The target is nuclear receptor-binding factor 2 from Bacteroidales.

Target sequence: MEVSLNRESDSLYVIRLNTDRPSHSTWKLPYPVYQFDYGDITGNGVPEIVVGVIKPTRFDPKPNKRLFIYRIADEAYIRPLWLGSRVAQPLEDFRIVREETPVRIRTMERERSGNFLIAEYIWRGFGLDFKRYLKREVEKREAVRILKH

Starting minibinder sequence: MKYYEVRKNGEVVEVKIEDIKEKLKETIEEAKKLDMGFAPYLEKLYEKIKDVEDDDEDNEDVHKALNFVYNYAEEQDFEEAEEVLKFYEEEQ

Predicted starting complex, target first:
Amino acid sequence: MEVSLNRESDSLYVIRLNTDRPSHSTWKLPYPVYQFDYGDITGNGVPEIVVGVIKPTRFDPKPNKRLFIYRIADEAYIRPLWLGSRVAQPLEDFRIVREETPVRIRTMERERSGNFLIAEYIWRGFGLDFKRYLKREVEKREAVRILKH
Amino acid sequence: MKYYEVRKNGEVVEVKIEDIKEKLKETIEEAKKLDMGFAPYLEKLYEKIKDVEDDDEDNEDVHKALNFVYNYAEEQDFEEAEEVLKFYEEEQ
């Protein structure tokens, strides 16, 4: 079983679940995408799919970066798990730290100063639980280095 | 059991179950005014937690309520919440 993200246009992506079976589940993302990652965020032994999208909300009409999480149900269906992006500061980028237990969601977030922070979150119940800051108030180049490390 | 929210400034703050219950009631009323399909789900969730106290053990439904009222309702689009919760009920 494999998962792919295909770009159909500048503002339409499709998540595709590829199996040995003749029919496959897909999920359409009618948004610009800036990141795609995966990891066993819930700890159930099946990786979740994590997609960075750019969209507005009813509280903020300006399009901003969001983080969506999808789960694979019954080895056959893509289902939304988390369609939020509530983090401590405005989200810039993320990476899934798969080598940790529990799996961490590591974020790069923009501070009010224009510098960046790096934080980590874990999945708990219905949503993300803040764990710690790895670094605060660093320039973008350093933040990217820490995010990827 | 202690429960926590993360504020927009990154501050981690303890929240009491009574605060979560009160916020959930407010969120239910807003969802009804907006004719959101997830309002019945939140009402069921409230019924599950209404008798839970702070000294009770860890409760998954309290975590669901906490994340909805502090993380979704304050930062997230109700349409996004409706999409997620539709599939949760479908999988039950």
């Amino acid at each position: 079983m494999e998962v792919s993200l295909n770009r159909e246009s500048d503002s339409l992506y499709v998540i595709r679940l590829n199996t040995d079976r003749p029919s496959h589940s897909t999920w359409k993302l009618p948004y610009p995408v800036y990141q795609f990652d995966y990891g066993d965020i819930t700890g159930n032994g099946v990786p979740e799919i994590v997609v960075g999208v750019i969209k507005p909300t009813r509280f903020d009409p300006k399009p901003n970066k969001r983080l969506f999480i999808y789960r694979i149900a019954d080895e056959a269906y893509i289902r939304p798990l988390w369609l939020g992006s509530r983090v401590a500061q405005p989200l810039e980028d993320f990476r899934i730290v798969r080598e940790e237990t529990p799996v961490r969601i590591r974020t790069m977030e923009r501070e009010r100063s224009g510098n960046f922070l790096i934080a980590e979150y874990i999945w708990r119940g219905f949503g993300l639980d803040f764990k710690r800051y790895l670094k605060r108030e660093v320039e973008k180049r350093e933040a990217v280095r820490i995010l990827k490390h | 059991m202690k429960y926590y929210e993360v504020r927009k400034n990154g501050e981690v703050v303890e929240v009491k179950i009574e605060d979560i219950k009160e916020k959930l009631k407010e969120t239910i009323e807003e969802a009804k005014k907006l004719d959101m399909g997830f309002a019945p789900y939140l009402e069921k969730l409230y019924e599950k937690i209404k008798d839970v106290e702070d000294d009770d053990e860890d409760n998954e439904d309290v975590h669901k309520a906490l994340n909805f009222v502090y993380n979704y309702a304050e930062e997230q689009d109700f349409e996004e919440a409706e999409e997620v919760l539709k599939f949760y009920e479908e999988e039950q």

All structures and binding changes described here are computational predictions, not experimental observations.

The first variant changes the binder's L to F at position 85 and Y to W at position 88. Both original residues, in helix 4, rest against target F126, and Y88 also hydrogen bonds to the backbone of target L81. Predicted binding is essentially unchanged, so the starting design remains the parent sequence. The larger rings still meet F126, but the bond to L81 disappears.

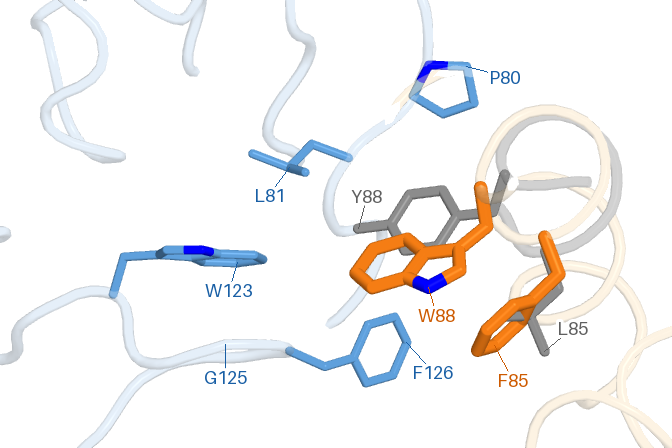
Positions 85 (L to F) and 88 (Y to W) near target L81 and F126, with old side chains gray, new ones orange and target residues blue. Only one of the repeated predictions is pictured each time, with dashes for its possible hydrogen bonds; some don't hold up in repeat predictions, and the text doesn't count them.

Next comes E to K at position 80, where the glutamate forms a salt bridge with target K55. The variant ranks about level and is set aside. K80 hydrogen bonds to target Y31 and touches L83, while binder D77 takes over the bridge to K55, which may explain why the charge reversal is tolerated.

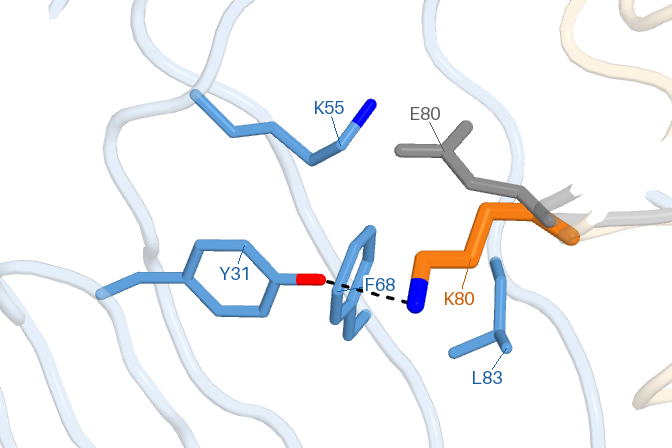
E to K at position 80, with target Y31, K55 and L83.

Two aromatics in helix 4 become acids: F to E at position 78 and F to D at position 87. F78 only grazes target R58, whereas F87 lies against target R79 and P80. Computed binding goes down, and the parent stays. The model cannot place this variant reliably, so lost nonpolar packing is only a possible explanation.

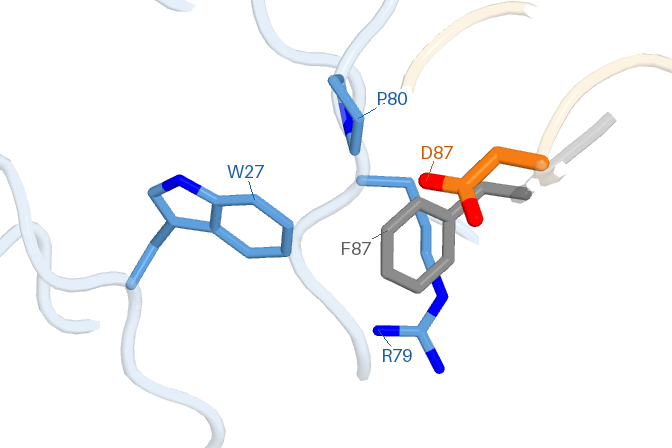
F to D at position 87, overlaid on the parent's pose beside target W27, R79 and P80.

Another variant combines V to Y at position 12 with N to F at position 71. Binder V12, in strand 2, contacts target F130, and N71, in helix 3, contacts target W82. The predicted effect is neutral, and neither mutation is kept. Y12 also reaches target A88, but F71 leaves W82 and merely brushes S85 and R86, so a gain and a loss may cancel.

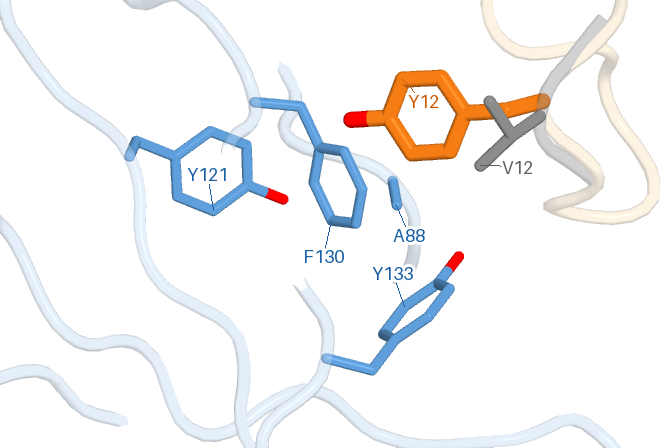
V to Y at position 12 near target A88, F130 and Y133, with the parent overlaid on the variant's pose.

H to Y at position 63 comes with Q to G at position 76. In helix 3, H63 packs against and hydrogen bonds to target R124, while the loop residue Q76 touches target G84. Predicted binding is far stronger, and this becomes the parent sequence. Y63 spans target R124 and D129. G76 makes little contact, but its binder neighbors E75 and D77 gain hydrogen bonds to target T57 and S85. Glycine's flexibility may let the loop settle, though the credit cannot be divided between the mutations.

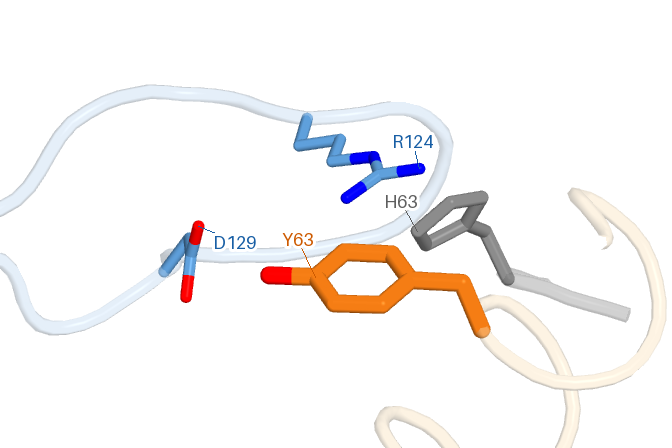
H to Y at position 63, with target R124 and D129.

The next pair is E to Q at position 11, which skims target Y133, and N to D at position 67, which sits against target G127. This variant scores below the parent and is dropped. Q11 has no stable contact. D67 bonds to target W82 and touches F126, but binder Y63 loses its packing on target D129. An added negative charge may be unwelcome near that aspartate.

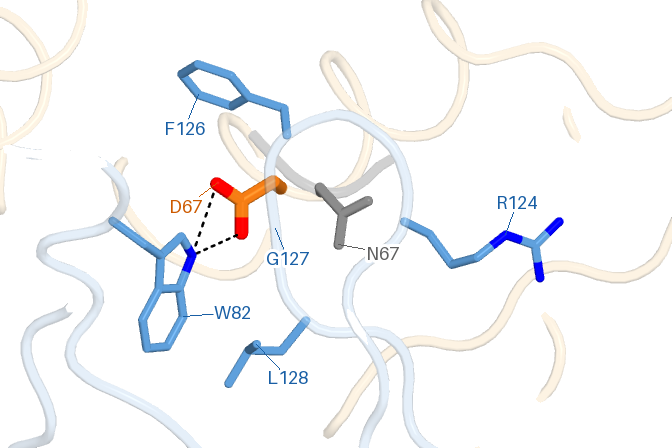
N to D at position 67, with target W82, F126 and G127.

Y to F at position 63 is then tried with G to N at position 76. The tyrosine lies across target R124 and D129, and the glycine lightly touches target R58 and F59. Computed binding goes down sharply, so both are rejected. F63 keeps the packing, and N76 adds hydrogen bonds to target R66 and G84, yet binder N9 and G10 lose backbone bonds to target Q89 and Y133. The missing hydroxyl, a less flexible loop, or both could be responsible.

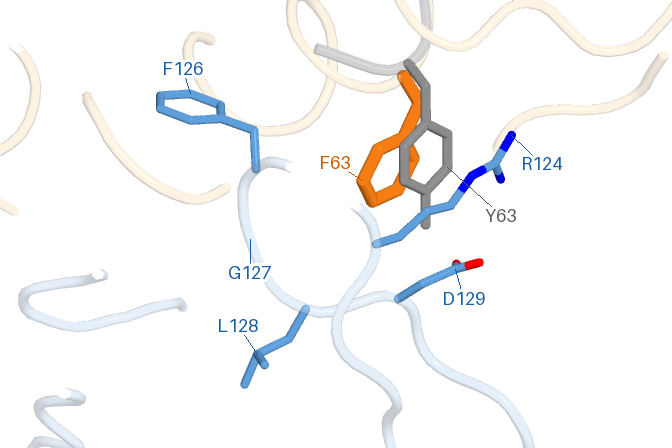
Y to F at position 63, with target R124 and D129.

A single mutation, F to W at position 78, enlarges a ring that rests on target R58. The ranking hardly moves, and F78 stays. Tryptophan also reaches target F59, but the added contact brings no evident benefit.

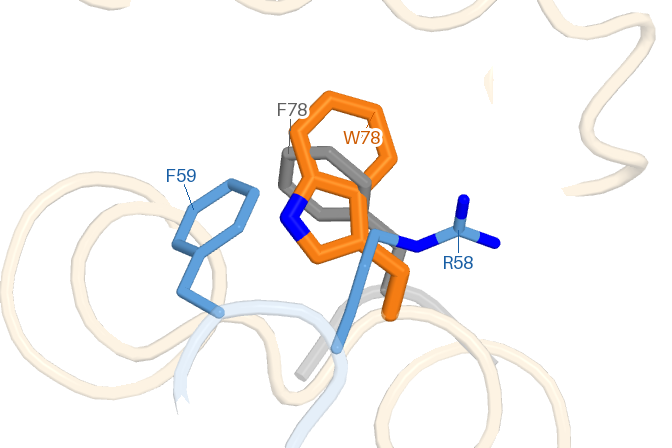
F to W at position 78, with target R58 and F59.

Two glutamates are replaced next: E to R at position 5 and E to I at position 83. E5, in strand 1, forms a salt bridge with target R86, and E83, in helix 4, leans on target L83. The variant ranks higher and becomes the parent sequence. R5 has no lasting contact, while I83 packs against target W27 and L83. A hydrocarbon side chain plausibly suits that nonpolar patch better than an acid, although neither mutation is tested alone.

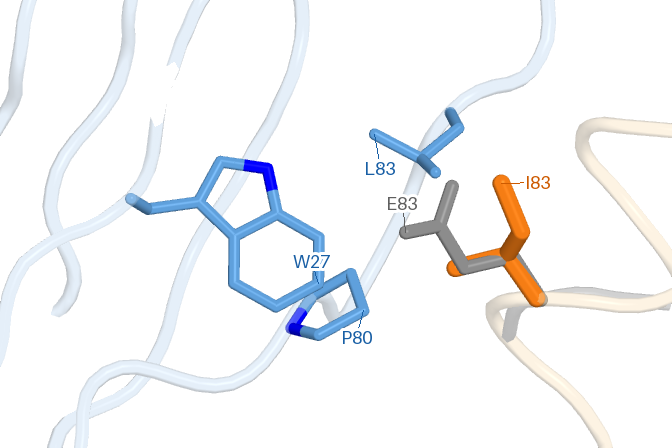
E to I at position 83, with target W27, P80 and L83.

V to P at position 6 alters a strand 1 residue that contacts target A88 and F130 and bonds through its backbone to target R86. The predicted effect is positive, and proline is carried forward. P6 makes the same contacts, so they do not explain the gain. Its ring may hold the backbone in a useful shape.

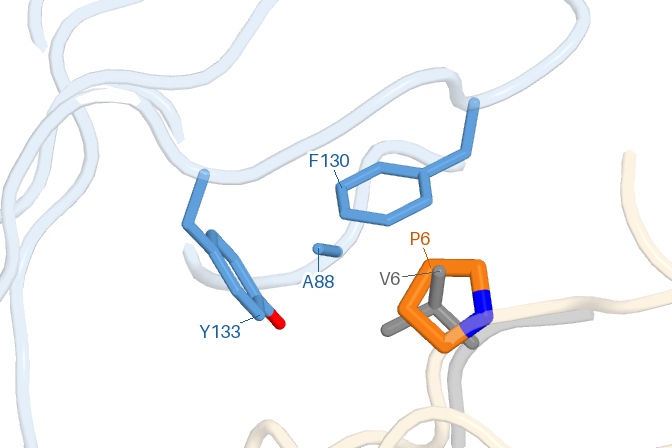
V to P at position 6, with target A88, F130 and Y133.

Now Y to I at position 63 joins D to N at position 77. Y63 packs against target R124 and D129 and, in this parent, hydrogen bonds to the latter. D77 pairs with target K55 and bonds to target S85. Predicted binding is weaker, and the parent stands. I63 reaches only R124, while N77 touches target T57 and keeps a bond to S85 but cannot form the salt bridge. Either lost polar interaction could matter.

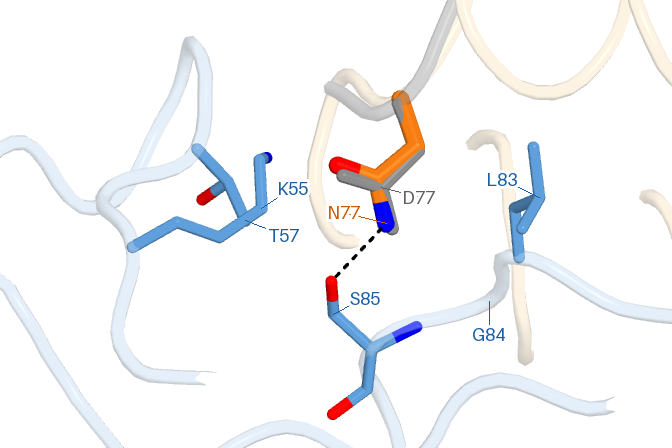
D to N at position 77, with target K55, T57 and S85.

The following variant carries E to N at position 75 and V to L at position 84. Binder E75 touches target S85 and R86 and bonds through its backbone to T57, while V84 nestles against target L81, L83 and F126. It scores alongside the parent and is not adopted. N75 adds bonds to target F59 and S85, and L84 trades target L83 for P80. Binder E60 loses its salt bridge to target R124, perhaps offsetting any gain.

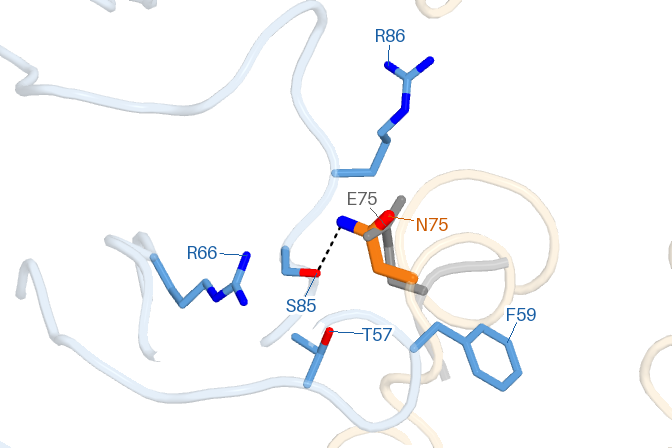
E to N at position 75, with target T57, F59, S85 and R86.

P to V at position 6 is paired with Y to Q at position 72. P6 sits on target A88 and F130, and Y72, in helix 3, covers target W82, L83 and G84 and bonds to the L83 backbone. Computed binding holds steady, leaving the parent in place. V6 shifts from F130 toward target R86, and Q72 retains only W82. New backbone bonds from binder G10, Y70 and N71 to target A88 and R86 may compensate.

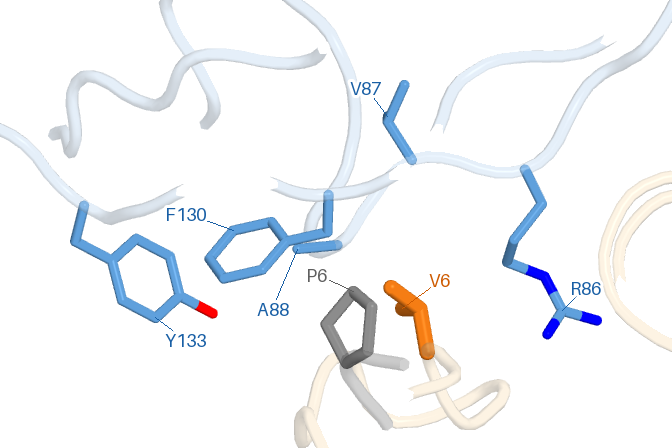
P to V at position 6, with target R86, A88 and F130.

D to E at position 58 is combined with F to L at position 87. The loop residue D58 forms a salt bridge with target R124, and F87 contacts target W27, R79 and P80. This variant scores above the parent and replaces it. The longer E58 keeps the bridge and also packs against R124, while L87 touches only P80. Binder N71 gains bonds to the backbone of target S85, R86 and L128. Better reach, a smaller side chain that lets the binder settle, or both may contribute.

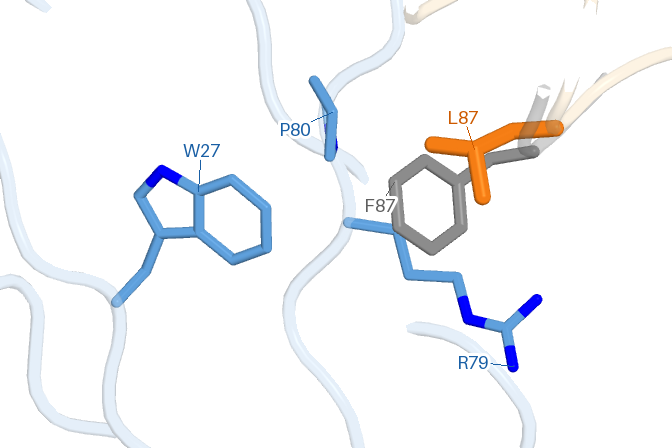
F to L at position 87, with target W27, R79 and P80.

A to I at position 81 changes a helix 4 residue with no persistent target contact. The predicted effect is negligible, and alanine is retained. Isoleucine does not engage the target either, and the salt bridge between binder D77 and target K55 disappears at no apparent cost.

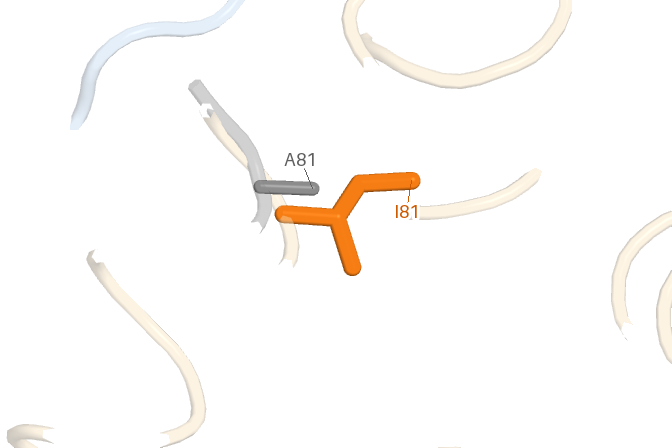
A to I at position 81, with no target residue near enough to draw.

Serine enters at two sites: E to S at position 30 and N to S at position 67. E30, in helix 1, scarcely meets target F59, while N67 hydrogen bonds to target W82 and rests on G127. The variant ranks lower and is discarded. S30 makes no regular contact, and S67 bonds to the target F126 backbone instead. Like D67 earlier, it loses the G127 packing, suggesting that asparagine fits best, though each variant carries a second mutation.

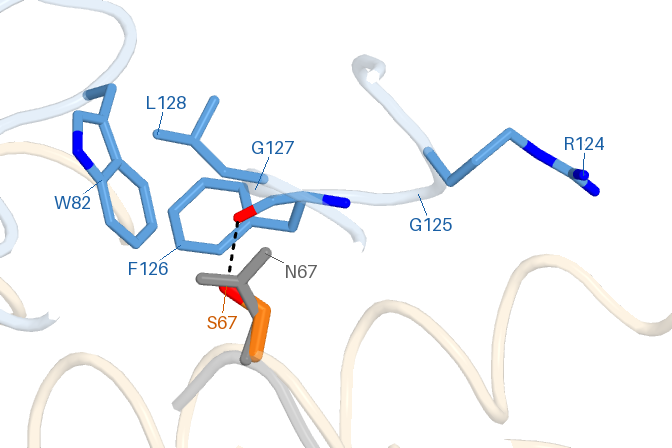
N to S at position 67, with target W82, F126 and G127.

The best design carries R5, P6, E58, Y63, G76, I83 and L87. It ranks far above the start, and its interface is predicted with confidence.

Final sequence: MKYYRPRKNGEVVEVKIEDIKEKLKETIEEAKKLDMGFAPYLEKLYEKIKDVEDDDEENEDVYKALNFVYNYAEEGDFEEAEIVLKLYEEEQ

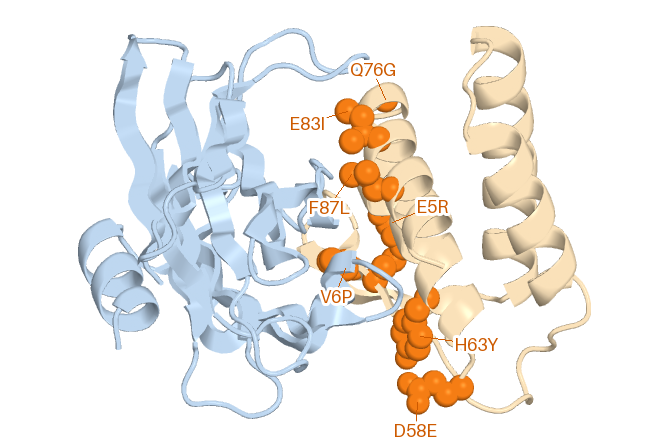
The final complex, with the target pale blue, the binder pale orange and side chains that differ from the start as orange spheres.

For this target, the predictions favor nonpolar packing bordered by acidic side chains. Binder F68, Y72, I83, V84, L87 and Y88 cover the surface formed by target P80, W82, L83 and F126, while P6 and V12 meet target F130. Around these, binder E58 and E60 pair with target R124, D77 and E80 with K55, E74 with R86, E79 with R58, and E91 with R71 and R79. Not every bridge is essential, since the binder tolerates lysine at 80 and arginine at 5.

The clearest predicted preference is for tyrosine at binder position 63, spanning target R124 and D129, together with glycine at 76. Proline at 6 is the only gain traced to a single mutation, and asparagine at 67 appears worth keeping. The predictions argue against putting acids at both 78 and 87, or replacing Y63 along with G76 or D77. Extra bulk at 78, 81, 85 or 88 brings no computed advantage.